Scientist: What surface of the target does the binder cover?

Colleague: A patch of helices and neighboring loops on a STAS/SEC14 domain-containing protein, with both nonpolar and polar side chains. The binder is a helical miniprotein of 90 residues. Every structure and binding effect we discuss is a computational prediction, not a measurement.

Scientist: The target sequence is: MIDAVYFEFGLVEIYKYFVIVVMKEGITVKPEYNADLESLAEKYFKDKKFGYITNRKNSYAVNPMIYLKTSEIQNLVAFAVVSPDGMKATNLEVEKLFLKKPLKHFTNIEDAKIWIVEMIENPYSR
The starting binder is: SKKLLKKYKKAAEDLLEYLEEEYKGKGFYNDIKTMIDALIALSLEKLKKKKPKLIRIIRKMIKRFRKEGEKEAKDVLDKAEKIVNTFANN

Folding the sequences together gives this model.
Amino acid sequence: MIDAVYFEFGLVEIYKYFVIVVMKEGITVKPEYNADLESLAEKYFKDKKFGYITNRKNSYAVNPMIYLKTSEIQNLVAFAVVSPDGMKATNLEVEKLFLKKPLKHFTNIEDAKIWIVEMIENPYSR
Amino acid sequence: SKKLLKKYKKAAEDLLEYLEEEYKGKGFYNDIKTMIDALIALSLEKLKKKKPKLIRIIRKMIKRFRKEGEKEAKDVLDKAEKIVNTFANN
């Protein structure tokens, strides 16, 4: 872990190839939170590809309009959603409608990390 | 049509308002809110193109919430199902 940054919406841990985000219980993730991610991308990943991992430990809502803005971050290549239960995958089908980049669900964070690194090195890999 | 889409979105907004008033703080609230916000935000073009897929997704979520939700969610989910059936038939 390179750094950890606390925001209004939660905790962001910074790693070499990705960020790991834990959103606070009971919030609605809003499009304006994308400005914080843009700042992190500039500070920690300038001219480098990276991925976004959301570790869904808490219950929260997502305003899916955030994904339209997040899709515009050029060096952000892929999104991983980690939750302990695959039953949450139905909500992701709706969220995917707004995201213009790869999004994949995982039940453990280590598999998500591996997949993100693969997407950085070989974005068209099988 | 645009007029039917406006009616559908208004019904979804009314349901969201009811959900917030009655069920704020319940576990299923956040998942249903995400779905409703998505439906309100979708353009007419995406709604028309994705209609069969959207109906399947919404019905699957309603079915899941009925199994995982408390009895108090029944009224919200009955209203949501009525809206989805109206959308599917038009």
């Amino acid at each position: 872990m390179i750094d950890a940054v606390y925001f209004e919406f939660g905790l962001v841990e910074i790693y070499k190839y990705f960020v790991i985000v834990v959103m606070k219980e009971g919030i609605t993730v809003k499009p304006e939170y994308n400005a914080d991610l843009e700042s992190l991308a500039e500070k920690y990943f300038k001219d480098k590809k990276f991925g976004y991992i959301t570790n869904r430990k808490n219950s929260y809502a997502v305003n899916p309009m955030i994904y339209l803005k997040t899709s515009e971050i050029q060096n952000l290549v892929a999104f991983a959603v980690v939750s302990p239960d695959g039953m949450k995958a139905t909500n992701l089908e709706v969220e995917k409608l707004f995201l213009k980049k790869p999004l994949k669900h995982f039940t453990n964070i280590e598999d998500a990390k591996i997949w993100i690194v693969e997407m950085i090195e070989n974005p068209y890999s099988r | 049509s645009k007029k039917l889409l406006k009616k559908y979105k208004k019904a979804a907004e009314d349901l969201l308002e009811y959900l917030e008033e009655e069920y704020k703080g319940k576990g299923f609230y956040n998942d249903i809110k995400t779905m409703i916000d998505a439906l309100i935000a979708l353009s007419l073009e995406k709604l028309k193109k994705k209609k069969p897929k959207l109906i399947r997704i919404i019905r699957k979520m309603i079915k899941r919430f009925r199994k995982e939700g408390e009895k108090e969610a029944k009224d919200v989910l009955d209203k949501a199902e009525k809206i989805v059936n109206t959308f599917a038939n038009n």
Each substitution is in the binder, and each mutant is compared with the reference, the best design so far. What does Ala38→Trp do, in helix 2?

Colleague: The starting design has no reliable placement on the target, so Ala38 has no known partners. Predicted affinity falls. The mutant's placement is just as uncertain, leaving no contacts to explain why.

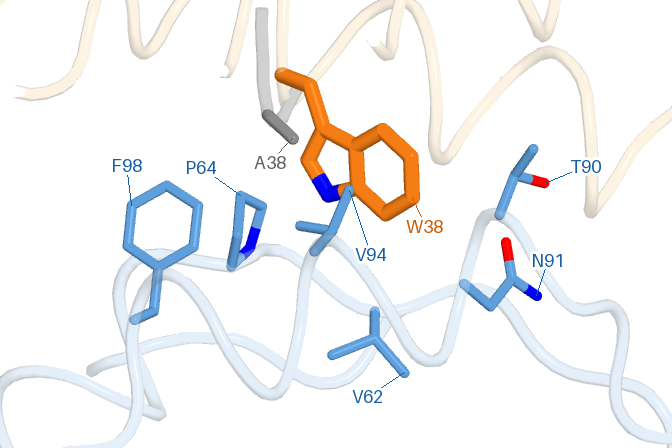
Ala38→Trp near target Pro64, Val94 and Phe98, with the old side chain gray, the new one orange and target residues blue. These views use one predicted model apiece and draw its polar contacts as dashes; the text goes by what most predictions agree on, which may be fewer bonds.

Scientist: And Thr34→Val/Lys46→Ser/Arg64→Phe, in helix 2, a loop and helix 3?

Colleague: Their original contacts are likewise unknown. Together they are predicted to destabilize the complex. The binder still finds no definite position, and no single substitution can be blamed.

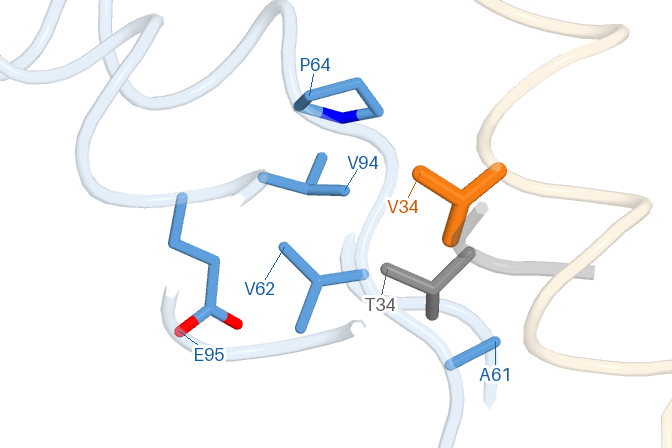
Thr34→Val with target Ala61, Val62 and Pro64.

Scientist: What about Tyr18→Glu, in helix 1?

Colleague: Tyr18 has no assignable partner either. This is a predicted gain, and the mutant becomes the reference. The binder now has a defined position, yet Glu18 makes no lasting contact with the target. The effect may be indirect, perhaps through the binder's own fold or charge.

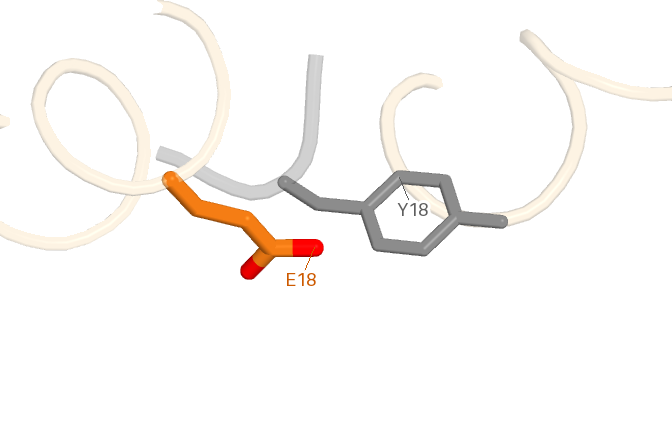
Tyr18→Glu, with no target residue close enough to draw.

Scientist: How does Leu47→Ala fare?

Colleague: Leu47, in a binder loop, rests against target Leu68 and Phe98. The mutant is less likely to bind, by the model. Ala47 loses that hold, and the surrounding packing shifts: binder Leu42 meets target Phe98 while binder Leu54 leaves it. Alanine is probably too short to cover this hydrophobic patch.

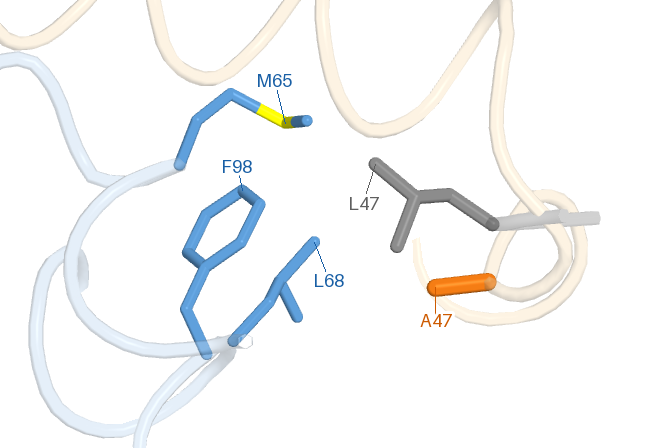
Leu47→Ala with target Met65, Leu68 and Phe98.

Scientist: What happens with Lys50→Pro, in helix 3?

Colleague: Lys50 lies against target Leu97 and hydrogen-bonds to its backbone. Predicted affinity falls. Pro50 has no stable target contact, and binder Leu44 and Leu54 part from target Met65 and Phe98, respectively. Proline lacks lysine's reach and may also disturb the helix.

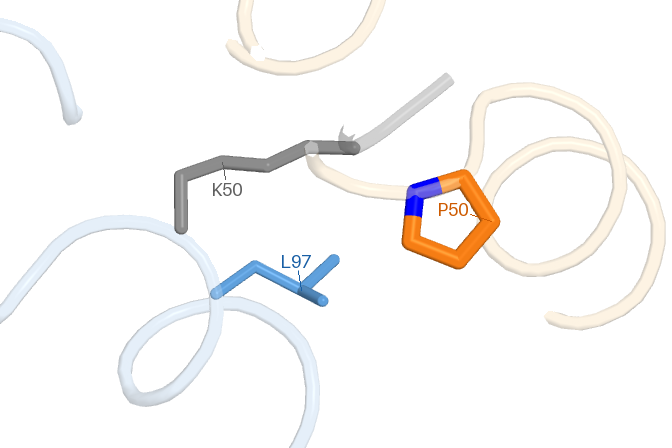
Lys50→Pro beside target Leu97.

Scientist: And Ala38→Glu?

Colleague: In the reference, Ala38 just grazes target Pro64 and Val94. The predicted loss is large, and the binder no longer settles in one place. A carboxylate is probably costly to bury against these nonpolar residues. Since tryptophan also fares worse, space may be tight too.

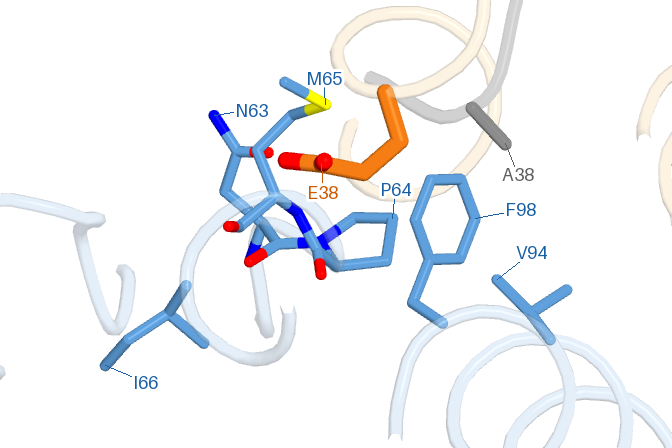
Ala38→Glu laid onto the earlier design's pose, with target Pro64, Val94 and Phe98.

Scientist: What does Lys60→His do, in helix 3?

Colleague: Lys60 forms a salt bridge with target Glu93. Predicted affinity falls sharply, and no dependable pose remains. Histidine is shorter and mostly uncharged at neutral pH, so it presumably cannot sustain the ion pair.

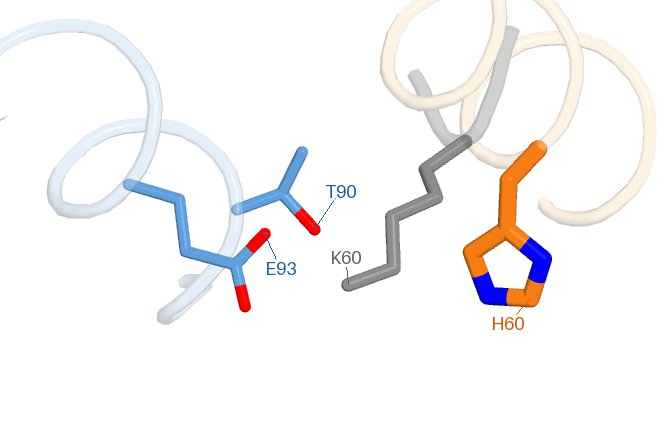
Lys60→His with target Thr90 and Glu93.

Scientist: And Lys50→Gly?

Colleague: This replaces the same lysine that packs and hydrogen-bonds at target Leu97. It is predicted to destabilize the complex. Gly50 only brushes Leu97, and binder Lys53 and Leu54 lose it too, despite new packing from helix 2. Together with proline, this suggests that the position needs a side chain reaching Leu97.

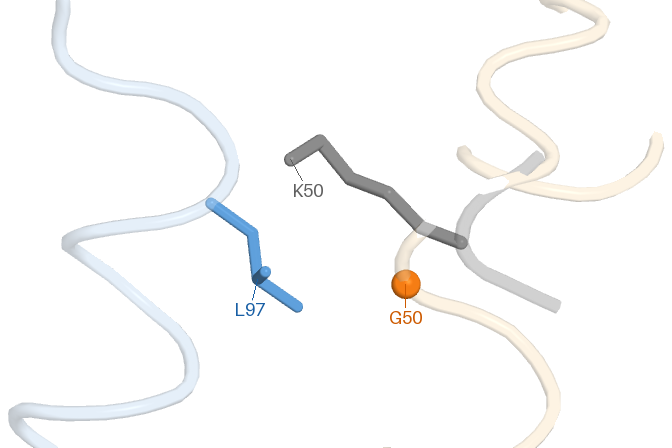
Lys50→Gly beside target Leu97, with the old binder laid onto the new pose.

Scientist: How about Asn30→Lys/Lys50→Asp/Leu54→Gln?

Colleague: Asn30, in helix 2, hydrogen-bonds to target Ser59, backbone included, and lies against target Tyr60 and Ala61. Lys50 contacts target Leu97, and Leu54, in helix 3, covers both that residue and target Phe98. The mutant is far less likely to bind, by the model, and its placement becomes uncertain. Lost hydrogen bonds or polar groups facing a greasy patch could be responsible, but the effects cannot be separated.

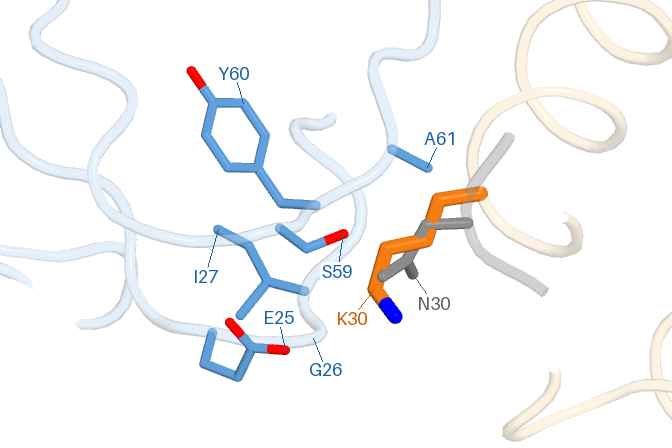
Asn30→Lys with target Ser59, Tyr60 and Ala61.

Scientist: What comes of Lys33→Ala/Ile57→Val/Lys60→Arg?

Colleague: Lys33, in helix 2, leans on target Thr28 and Ala61. Ile57, in helix 3, meets target Glu93, Val94 and Leu97, while Lys60 pairs with Glu93. Predicted affinity is essentially unchanged, so the reference stays. Ala33 hardly reaches target Ala61, Val57 retains only Glu93, and Arg60 keeps the salt bridge. A long cation seems to serve at position 60, though gains and losses could be cancelling.

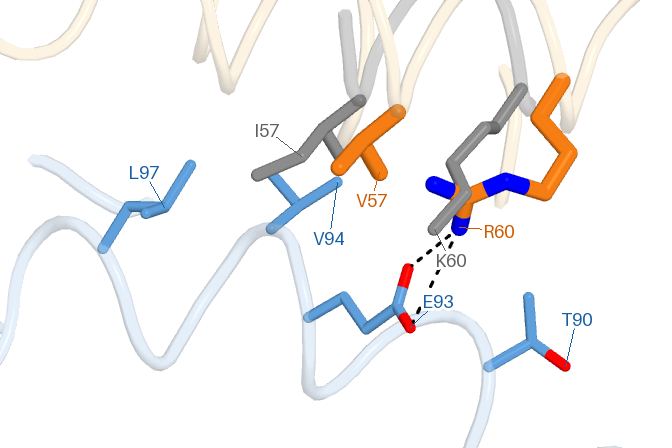
Ile57→Val/Lys60→Arg with target Glu93, Val94 and Leu97.

Scientist: And Asp31→Ile, in helix 2?

Colleague: Asp31 makes a salt bridge with target Lys88 and a hydrogen bond with target Asn91. The result is a predicted loss. Ile31 nestles against target Met87, Thr90 and Asn91, while contacts shift elsewhere, including binder Leu54 leaving target Phe98. The added packing apparently does not repay the lost polar interactions.

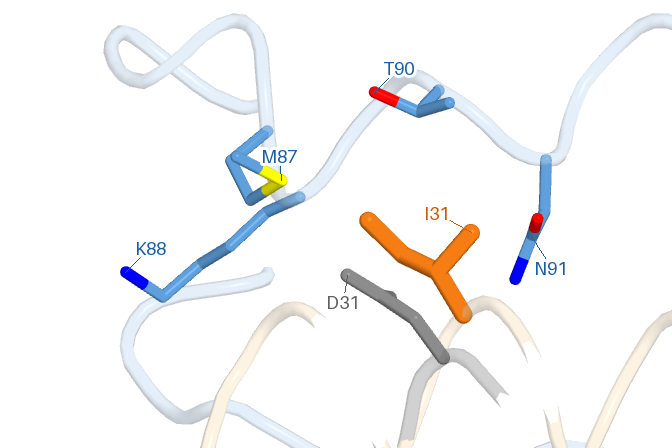
Asp31→Ile with target Met87, Lys88, Thr90 and Asn91.

Scientist: What about Ile57→Tyr?

Colleague: Ile57 sits against target Glu93, Val94 and Leu97. Tyrosine is predicted to destabilize the complex greatly, and the binder loses its defined position. Since the smaller valine is tolerated in combination, the ring is probably too bulky for this space.

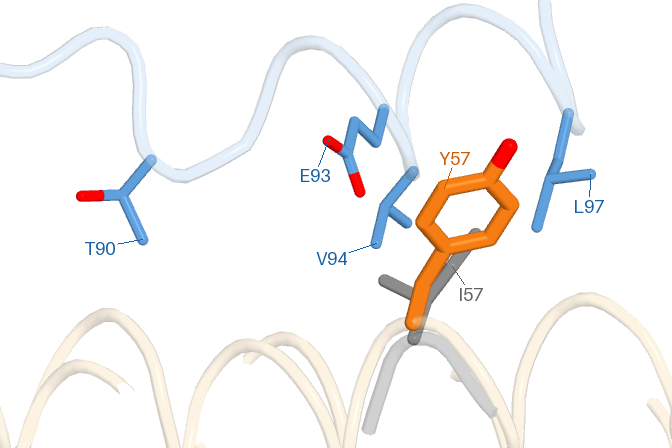
Ile57→Tyr with target Glu93, Val94 and Leu97.

Scientist: How does Asp37→Leu, in helix 2, turn out?

Colleague: Asp37 touches target Asn63 without a hydrogen bond. Predicted affinity rises sharply, and this becomes the reference, keeping Glu18. Leu37 rests on the same asparagine, and binder Lys33 gains a hydrogen bond to target Thr28. That small contact change hardly explains so large a gain. Leucine may spare the cost of stripping water from an unpaired charge, and it generally favors helices more than aspartate does.

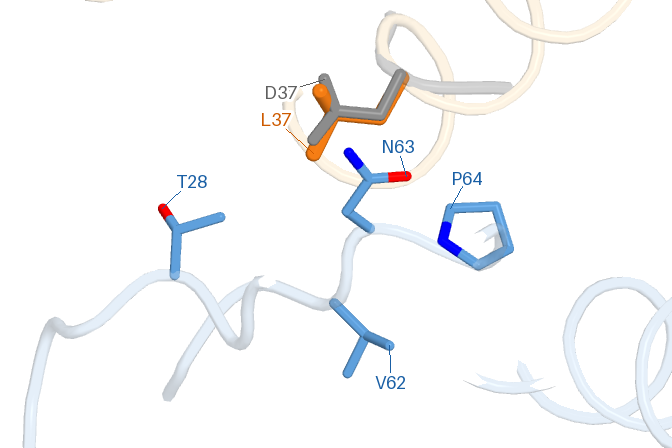
Asp37→Leu with target Thr28, Val62, Asn63 and Pro64.

Scientist: And Tyr8→Leu/Gly27→Lys/Lys50→Ile?

Colleague: Tyr8, in helix 1, and Gly27, in a loop, have no persistent target contacts, while Lys50 still holds target Leu97. The combination is predicted to stabilize the complex, and all three carry forward into the new reference. Leu8 and Lys27 remain out of contact. Ile50 gives up the backbone hydrogen bond but covers target Leu97 and Phe98. Binder Asp31 adds packing against target Asn91, while binder Arg64 loses hydrogen bonds to target Thr90 and Asn91. Better hydrophobic coverage is a plausible cause, but isoleucine is not tested alone.

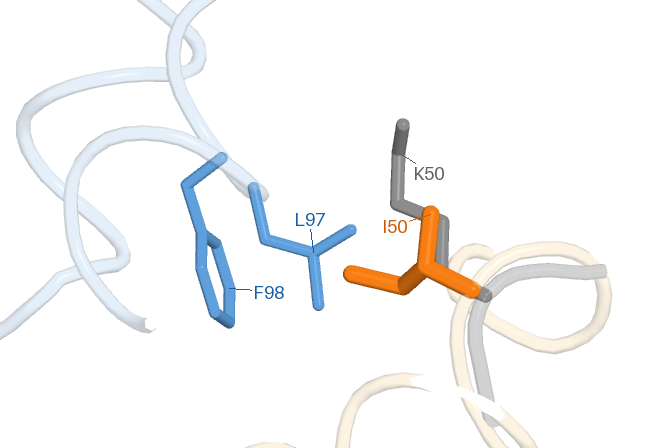
Lys50→Ile with target Leu97 and Phe98.

Scientist: What does Phe65→Tyr do, in helix 3?

Colleague: Phe65 makes only glancing contact with target Asn91. The mutant is about as likely to bind, by the model, and is not kept. Tyr65 hydrogen-bonds to Asn91, while binder Arg64 stops packing against target Lys88. The new bond may merely replace one with water.

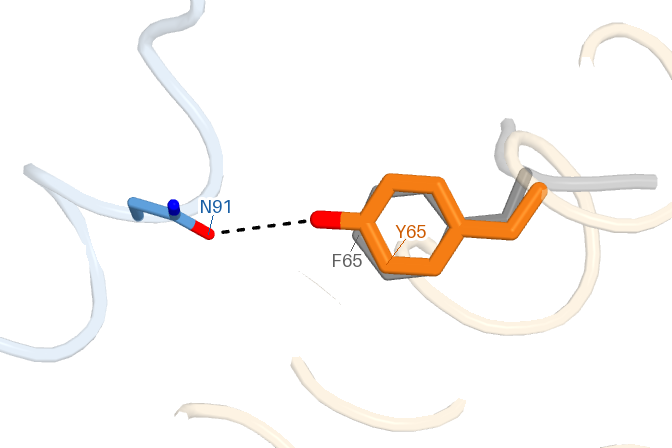
Phe65→Tyr beside target Asn91.

Scientist: And Leu54→Ile?

Colleague: Leu54 covers target Leu97 and Phe98. Predicted affinity holds about level, and the reference stands. Ile54 keeps both partners, although binder Ile50 loses Phe98. Either branched hydrocarbon seems adequate here.

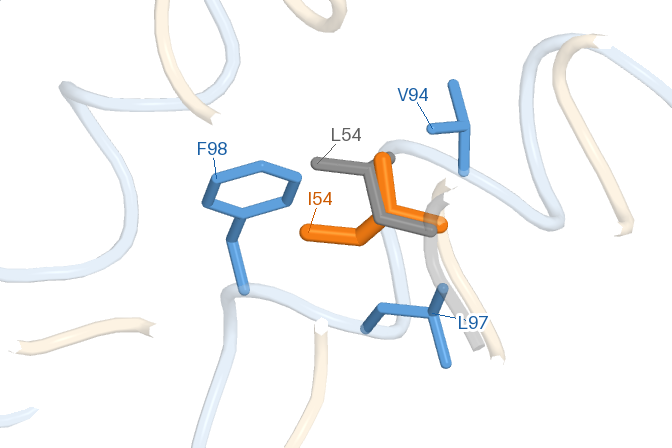
Leu54→Ile with target Val94, Leu97 and Phe98.

Scientist: What about Met61→Gln, in helix 3?

Colleague: Met61 stretches across target Thr90, Asn91 and Val94. There is no clear predicted gain or loss, so methionine stays. Gln61 keeps Thr90 and hydrogen-bonds to Asn91 but leaves Val94, apparently an even trade of packing for a polar contact.

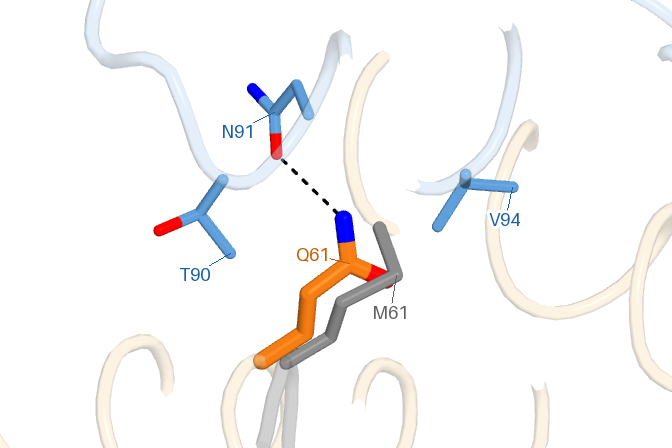
Met61→Gln with target Thr90, Asn91 and Val94.

Scientist: Which design is best overall?

Colleague: The one carrying Tyr8→Leu/Tyr18→Glu/Gly27→Lys/Asp37→Leu/Lys50→Ile. It is far more likely to bind than the start, by the model, and its interface is predicted with confidence.
Its sequence is: SKKLLKKLKKAAEDLLEELEEEYKGKKFYNDIKTMILALIALSLEKLKKIKPKLIRIIRKMIKRFRKEGEKEAKDVLDKAEKIVNTFANN

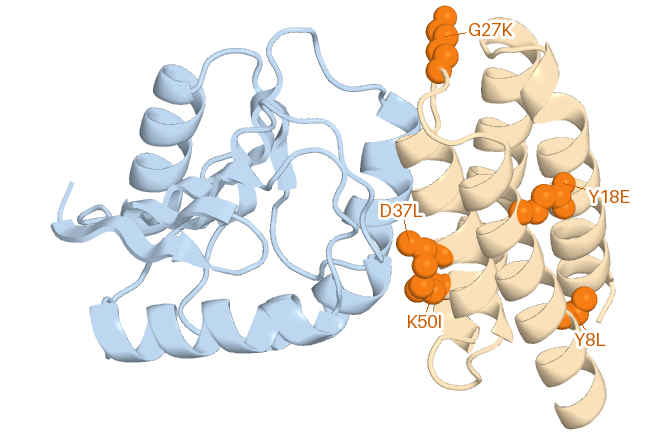
The final complex, with the target pale blue, the binder pale orange and side chains that differ from the start as orange spheres.

Scientist: So what does this target want from a binder?

Colleague: The predictions favor aliphatic coverage of target Met65, Leu68, Leu97 and Phe98, supplied by binder Ala41, Leu44, Leu47, Ile50 and Leu54. Binder position 57 suits a modest branched side chain, position 38 does best with alanine among those tried, and position 37 prefers leucine to aspartate against target Asn63.

Around that packing, they favor a long cation at binder position 60 for target Glu93, and aspartate at 31 near target Lys88 and Asn91. Binder Asn30, Lys33 and Thr34 hydrogen-bond to target Ser59, Thr28 and Val62, respectively, though their individual worth is untested. Glutamate at binder position 18 is favored even without a direct contact.

They argue against charge or bulk at binder position 38, tyrosine at 57, histidine at 60, and removing the side-chain reach of 47 or 50. Extra hydrogen bonds to target Asn91 from binder position 61 or 65 bring no clear predicted benefit.